An asparagine at the end of a helix, next to a lysine and near a β-strand, marked the site on ATPC, the gamma subunit of mitochondrial ATP synthase from Arabidopsis thaliana. The binder was a nanobody, and both chains are numbered sequentially here, without an antibody scheme. All structures and effects on binding were computed, not measured.

Target sequence: ISTQVVRNRMKSVKNIQKITKAMKMVAASKLRAVQGRAENSRGLWQPFTALLGDNPSIDVKKSVVVTLSSDKGLCGGINSTVVKVSRALYKLNAGPEKEVQFVIVGEKAKAIMFRDSKNDIVLSVTELNKNPLNYAQVSVLADDILKNVEFDALRIVYNKFHSVVAFLPTVSTVLSPEIIEKESEIGGKLGELDSYEIEGGETKGEILQNLAEFQFSCVMFNAVLENACSEMGARMSAMDSSSRNAGEMLDRLTLTYNRTRQASITTELIEIISGASALEAAK

Starting nanobody: EVQLVESGGGVVQPGRSLRLSCAASGFTFSDYAMHWVRQAPGKGLEWIGNIYYSGSTFYNPSLKSLVTISRDDSTNTLYLQMNSLRAEDTAIYYCARLPKYYSWGGSRLSFDYWGKGTLVTVSS

Folding the sequences together gives this model.
């Protein structure tokens, strides 16, 4: 093994280390830009969700599973996890008179699910978070879903952000206005709505529709932000690990370089000594 | 090649009904969401509604009571049923294809193919 081969490999490993450190810092910057917004969006509409329902076990005839994934890899298991949960939801909710369809956000879940679930995918969107996420962008996606998909329950599958080393697979359920009305008659939850002042002369049905649409937009916004945070956190961890591995490899290559260089010097000295010995013996 | 050809337009009296057709070719029609859009003289484009390959339909709220969209995947044909036509419904009516898979941020939810349109004139 030549000293030059070792040196060239050291240069390659140094470049990999530099690149992964830069990718870690970019992911950290993106995480900081969105983390506070994700956390703040968690609580903003919880009272409306409690009022309108978020029952993941409700038995309905038509379920739509919204699977949130990333467009880029190198983010640990966040994409495989949401696909696994989405497939479990399909298995639990599909039946002879029950229909389950998928809405997929992100290239990674699309690629995985396209192979065996293509006919159940009714909408797929990539590049949602190419620019910083905002409510306007996510509300337009939510509106597209409401206009293009009929459902009794919409189940949003995402990775809720906990920390840069932890994410929690989560399912948030949003019910159609028709199901909300039916469940409120059984459970009495909409009685709290009746206690609020109604302005503008809108009917109860119109108010319920508007609240359900707003709930959905807010839940989607939170879910998209949470999943973006989890993606960036997982990418930071992956890049940190890759950088550390490159550093360890560089340390080992440095030892090999020094050993190889010492062996070359030793061999050269042996040849000099051997030549001198042969010359003396010949005398 | 992808082609969308609208037909069924013409002159019709107020209060009457009209059914427009859109013949599709050059692609697997059953895989795509299809839309109807119209443009009144001197006005911008107005989205009428759509129908997904699952059969789900969605309509512009201002037009919901007046229109019905259907599709026949065996004949690759998209339909628009319009009822109780008014003079303000005079427009060129287009069918358009929305890709089932799209990228956000470029041409968001862009129709990738359009028909040439069929003119509907509502007059006495």
């Amino acid at each position: 093994i030549s000293t030059q081969v070792v040196r060239n490999r050291m240069k390659s490993v140094k470049n990999i280390q530099k690149i992964t450190k830069a990718m870690k810092m970019v992911a950290a910057s993106k995480l900081r830009a969105v983390q506070g917004r994700a956390e703040n969006s968690r609580g903003l509409w919880q009272p409306f969700t409690a009022l309108l329902g978020d029952n993941p076990s409700i038995d309905v005839k038509k379920s739509v599973v919204v699977t949130l994934s990333s467009d880029k890899g190198l983010c640990g298991g966040i994409n495989s996890t949401v696909v696994k949960v989405s497939r479990a939801l399909y298995k639990l909710n599909a039946g002879p008179e029950k229909e389950v369809q998928f809405v997929i956000v992100g290239e990674k879940a699309k690629a995985i699910m396209f192979r065996d679930s293509k006919n159940d995918i009714v909408l797929s969107v990539t590049e949602l978070n190419k620019n910083p996420l905002n409510y306007a962008q996510v509300s337009v996606l939510a509106d597209d879903i409401l206009k293009n998909v009929e459902f009794d329950a919409l189940r949003i599958v995402y990775n809720k952000f906990h920390s840069v080393v932890a994410f929690l697979p989560t399912v948030s359920t949003v019910l159609s206005p028709e199901i909300i009305e039916k469940e409120s008659e059984i459970g009495g939850k909409l009685g709290e709505l009746d206690s609020y002042e109604i302005e503008g002369g809108e009917t109860k049905g119109e108010i319920l529709q508007n609240l359900a649409e707003f709930q959905f937009s807010c839940v989607m916004f939170n879910a998209v932000l949470e999943n973006a945070c989890s993606e960036m956190g997982a990418r930071m961890s992956a890049m940190d690990s890759s950088s550390r591995n490159a550093g360890e490899m560089l340390d080992r290559l440095t030892l090999t370089y020094n050993r190889t260089r010492q062996a070359s010097i030793t061999t050269e000295l042996i040849e000099i000594i051997s030549g001198a010995s042969a010359l003396e013996a010949a005398k | 090649e992808v082609q969308l050809v609208e037909s069924g337009g013409g002159v019709v009296q107020p209060g009457r009904s009209l059914r427009l057709s859109c013949a599709a070719s050059g692609f697997t029609f059953s895989d795509y969401a299809m839309h109807w859009v119209r443009q009144a003289p001197g006005k911008g484009l107005e989205w009428i509604g759509n129908i997904y390959y699952s059969g789900s339909t969605f309509y512009n709220p201002s037009l919901k009571s007046l229109v019905t969209i259907s599709r026949d995947d065996s004949t690759n044909t998209l339909y628009l049923q319009m009822n109780s036509l008014r003079a303000e419904d005079t427009a060129i009516y287009y069918c358009a294809r929305l890709p089932k898979y799209y990228s956000w941020g470029g041409s968001r939810l862009s129709f990738d193919y359009w028909g040439k349109g069929t003119l509907v004139t509502v007059s006495s």

The starting nanobody, which the model could not place reliably, was the first template, meaning the best design so far. Design 1 introduced P99G, G105S and S107T into CDR3 and fared just as poorly in silico. It too lacked a dependable pose, leaving no contacts to interpret, and the substitutions were dropped.

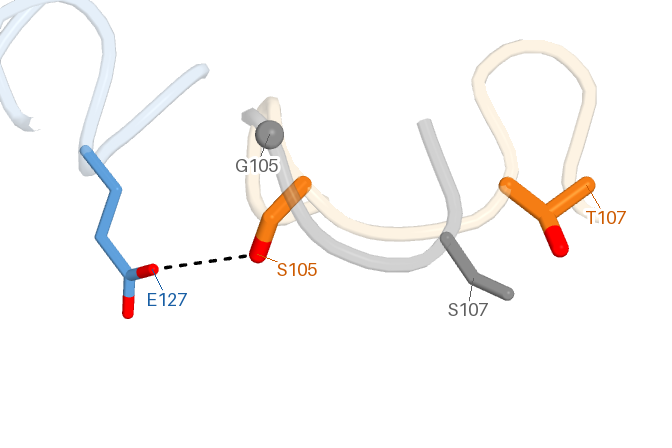
G105S and S107T near target E127, with old side chains in gray, new ones in orange and the target in blue. In every panel, a dashed line is a polar contact in that particular model; the discussion ignores those that don't recur across predictions.

Design 2 combined G105S with S107Y, and predicted affinity rose sharply. The nanobody now had a defined pose, yet its S105 made no lasting contact and its Y107 only grazed target V140 and D144. These contacts did not explain so large a gain, which may have reflected a change in loop shape. Both substitutions entered the template.

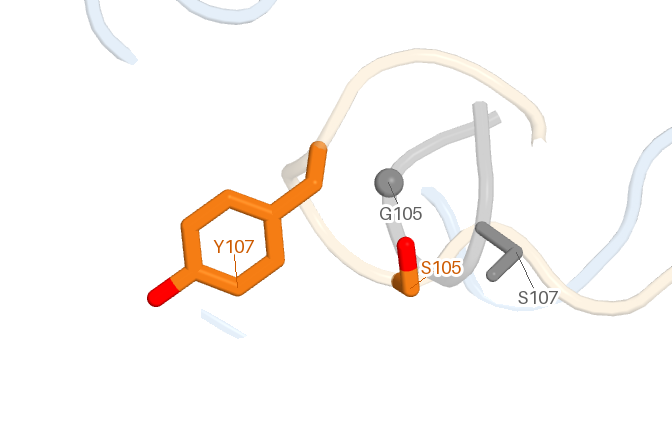
S107Y and G105S, with the old binder laid onto the new pose.

Design 3, carrying Y102F, S103T and Y107T, underperformed the template in silico. Binder Y102 had lain against target L123 and V125 and made backbone hydrogen bonds to S124 and T126, as neighboring strands do in a sheet. In the shifted pose, F102 paired with target V122 and S124 instead, and binder K100 lost its backbone bond to S124. T103 lacked the serine's hydrogen bond to target T126, while position 107 stayed peripheral. New contacts from the framework and CDR2 apparently did not compensate for the altered strand register, and the template was kept.

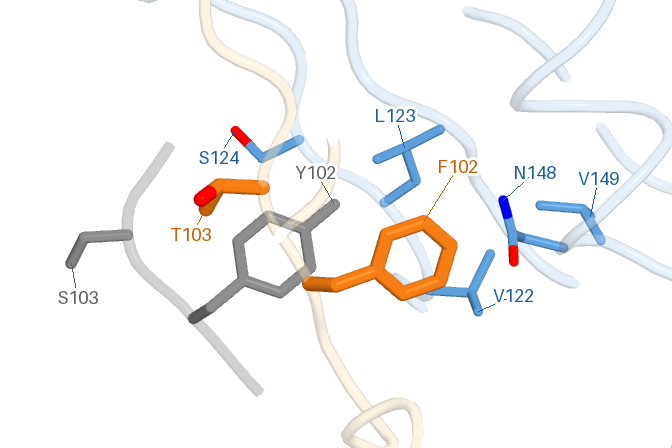
Y102F and S103T with target V122, L123, S124 and N148, the old binder superimposed on the new pose.

With D31R and Y107T in design 4, predicted affinity decreased. Neither aspartate nor arginine at CDR1 position 31 engaged the target steadily. At 107, threonine still brushed target V140 but no longer reached D144. So small a difference did not clearly account for the loss, and neither substitution was retained.

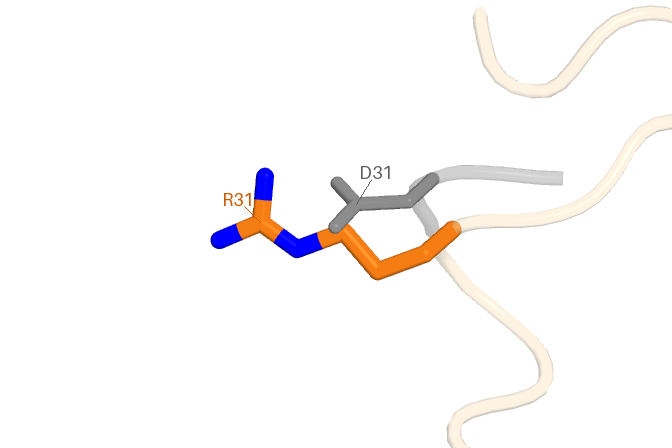
The D31R substitution in CDR1.

Design 5 brought together S103K, S105E and Y107T and left predicted affinity about the same. Binder position 103 exchanged its hydrogen bond to target T126 for packing and a salt bridge with E127. E105 found no steady partner, and T107 remained at the margin. An exposed salt bridge often gains little because both charges must shed water, so this may have been an even trade. The template did not change.

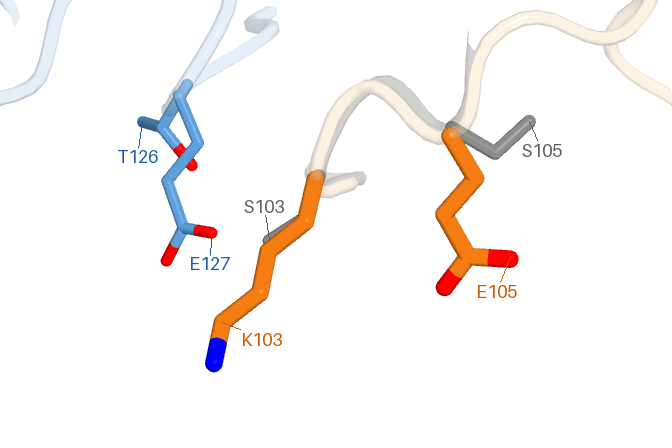
S103K and S105E beside target T126 and E127.

Y107K and S110E made design 6 probably less likely to bind, by the model. Lysine gave up the tyrosine's light touch on target V140 and D144, and binder position 110 had no stable contact before or after. Neither new charge found a partner on the target, and the design was set aside.

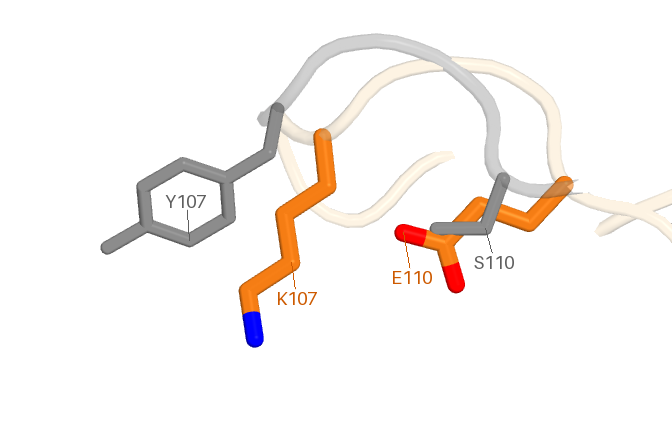
The Y107K and S110E substitutions in CDR3.

In design 7, A33S, L98F and Y107T together increased predicted affinity. Binder A33 in CDR1 had scarcely reached target N148, whereas serine packed against it and formed a hydrogen bond. In CDR3, L98 had packed only against N148, but the larger phenylalanine also covered target L123 and D144. Binder H35 gained a hydrogen bond to N148, and both H35 and framework W47 settled against target K147, although binder L109 lost its packing on D144. T107 only skimmed target V140. A closer fit around the helix end plausibly produced the gain, though no single substitution could be credited. All three were carried forward.

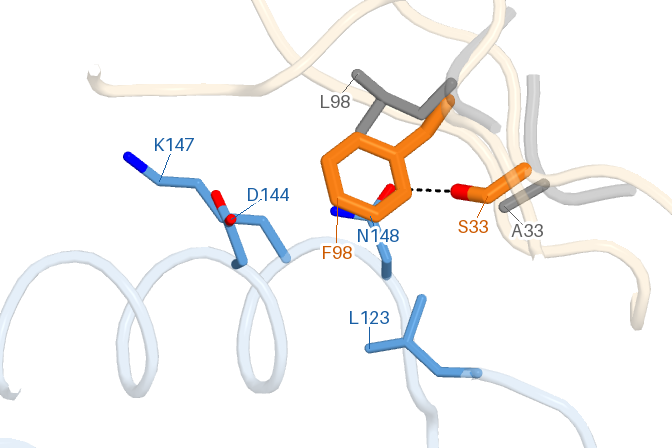
L98F and A33S with target L123, D144, K147 and N148.

Design 8 contained F98Y alone, and predicted affinity fell. The ring still met target L123, D144 and N148, but binder S33 lost its packing against N148, as did H35 against target K147. Since the only addition was a hydroxyl, its bulk or polarity presumably disturbed the neighboring fit. Phenylalanine stayed.

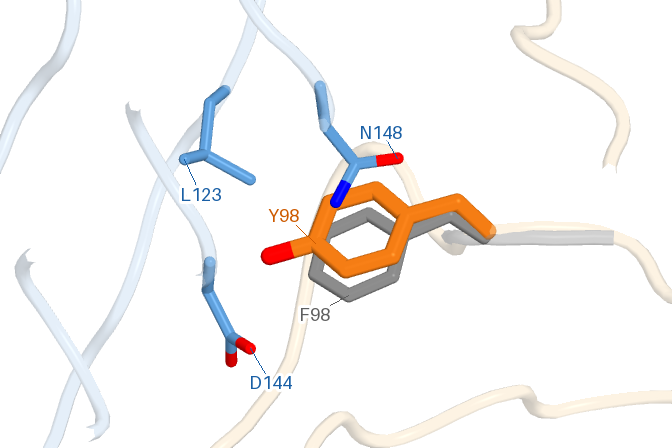
F98Y among target L123, D144 and N148.

Design 9, with S33A, F98L and P99S, was far less likely to bind, by the model, and was discarded. No reliable pose remained. The reversions removed side chains that had fitted around target N148, while binder P99 had only lightly touched L123. Proline restricts the backbone, however, and may have helped shape CDR3. Design 4 had held a pose with A33, L98 and the proline intact, which supported this reading without isolating it.

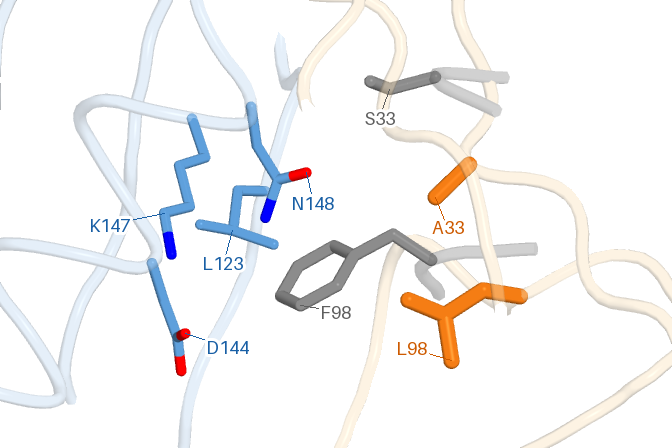
F98L and S33A with target L123, D144, K147 and N148.

The single CDR2 substitution Y53H gave design 10, which outperformed the template in silico. Tyrosine had hydrogen-bonded to target Q101 and packed against Q101 and V122. Histidine merely brushed target K62 and E99, and binder S33 also loosened its contact with N148. The contacts therefore did not explain the improvement, although a smaller ring may have been easier to accommodate. This design became the template.

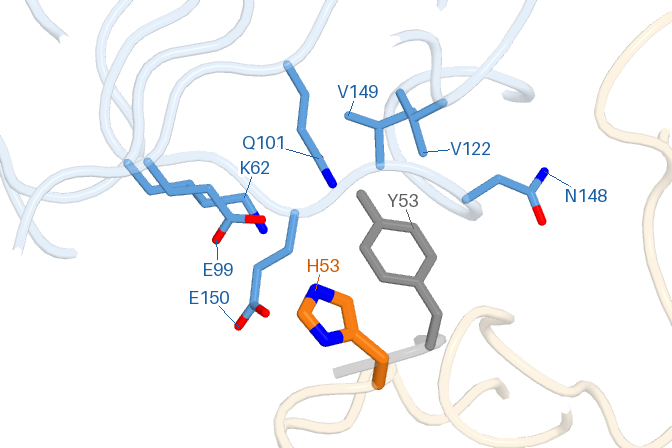
Y53H with nearby target residues, including K62, E99, Q101 and V122.

The substitutions of design 11, S33T, H53Y and F98I, were expected to hurt binding severely. Binder T33 packed against target N148 and bonded to its backbone, and Y53 regained target Q101. Isoleucine at 98, however, kept only N148 and lost target L123 and D144. Removal of the flat ring probably compounded the return of the less favorable tyrosine, and none of the three was kept.

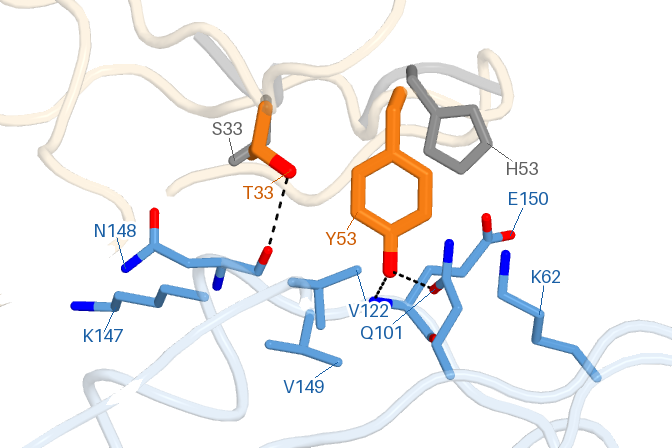
H53Y and S33T with target residues including Q101, V122, K147 and N148.

Design 12 paired S33T with L109E, and predicted affinity held roughly steady. T33 again packed against target N148 and bonded to its backbone. In CDR3, L109 had rested on target K147 and hydrogen-bonded through its backbone to D144, whereas glutamate made no persistent contact. A gain and a loss may have cancelled, or both may have mattered little. The template stood.

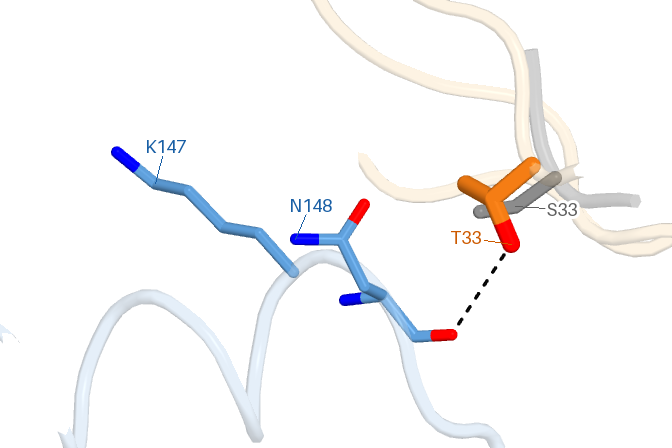
S33T beside target K147 and N148.

Predicted affinity fell steeply with S33Q, H53Y and Y113V in design 13. Binder Q33 only grazed target N148, Y53 returned to target Q101 and V122, and position 113 stayed off the interface. Binder H35 lost its hydrogen bond to N148, and both H35 and W47 came away from target K147. The long glutamine may have disrupted this cluster, and new packing of binder Y101 on target K110 apparently did not offset the damage. The design was rejected.

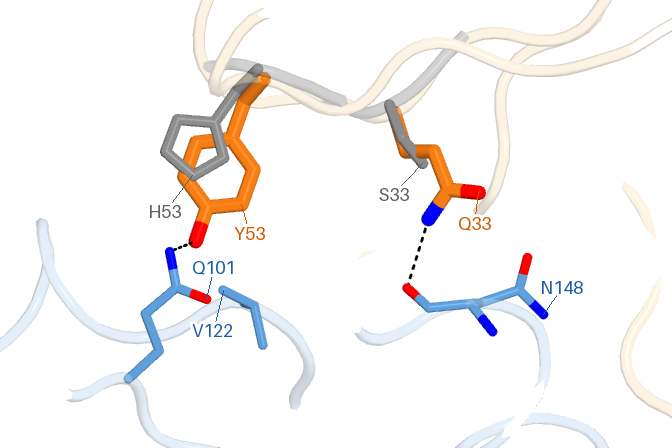
H53Y and S33Q with target Q101, V122 and N148, the old binder overlaid on the new pose.

Design 14 carried S33T, S56R and L109E and probably underperformed in silico, so it was not adopted. In CDR2, arginine replaced the hydrogen bond from S56 to target E150 with glancing contacts to E150 and Q209. T33 behaved as before, while E109 now formed a salt bridge with target K147 but lay near the like charge of D143. Binder R108 lost its salt bridge to D143, and H35 and Y52 lost packing on target K147 and V149, respectively. Only S56R distinguished this design from design 12, suggesting that a short hydroxyl suited E150 better than a long, oppositely charged side chain.

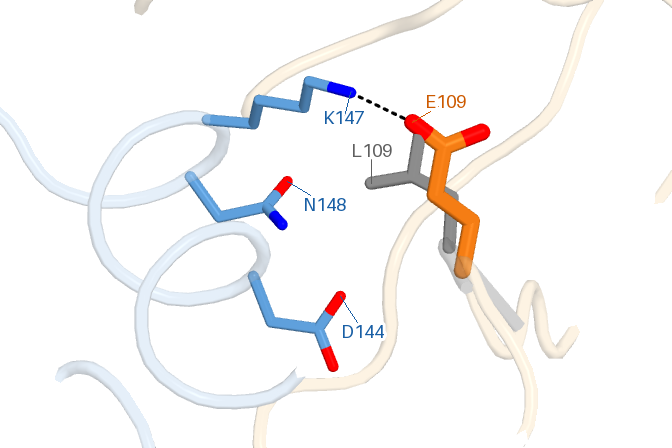
L109E near target D144, K147 and N148.

The best overall was design 10, whose predicted affinity far exceeded that of the start and whose interface was modelled with confidence. It differed from the starting nanobody by A33S, Y53H, L98F, G105S and S107T.

Final nanobody: EVQLVESGGGVVQPGRSLRLSCAASGFTFSDYSMHWVRQAPGKGLEWIGNIYHSGSTFYNPSLKSLVTISRDDSTNTLYLQMNSLRAEDTAIYYCARFPKYYSWSGTRLSFDYWGKGTLVTVSS

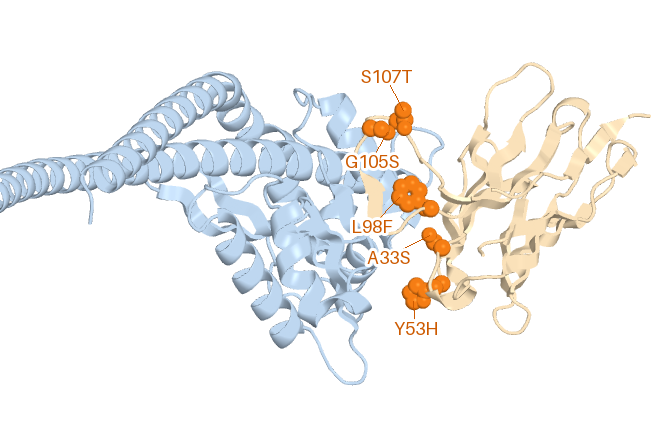
The whole complex, with the target in pale blue, the binder in pale orange and side chains that differ from the start as orange spheres.

The predictions favored a binder that engaged both the target's strand and its neighboring helix. Along the strand, binder K100, Y102 and W104 made backbone hydrogen bonds to target S124 and T126. Aromatic side chains supplied much of the packing: Y101 on target F114, Y102 on L123 and V125, and W104 among V125, L128, Q137, V140 and L141. On the helix, target K147 was surrounded by binder H35, W47, Y52, F58 and L109, while H35 hydrogen-bonded to target N148 and R108 paired with D143. Many of these positions were never varied, so their importance was inferred from the structure.

Among the binder positions tested, the predictions favored phenylalanine at 98, histidine over tyrosine at 53, a small hydroxyl-bearing residue at 33, and probably serine at 56, facing target E150. They disfavored tyrosine at 98. On the less direct evidence of combined substitutions, they also argued against an aliphatic residue at 98, glutamine at 33, replacement of P99, and changes at 102 and 103 that shifted the pairing with the target's strand.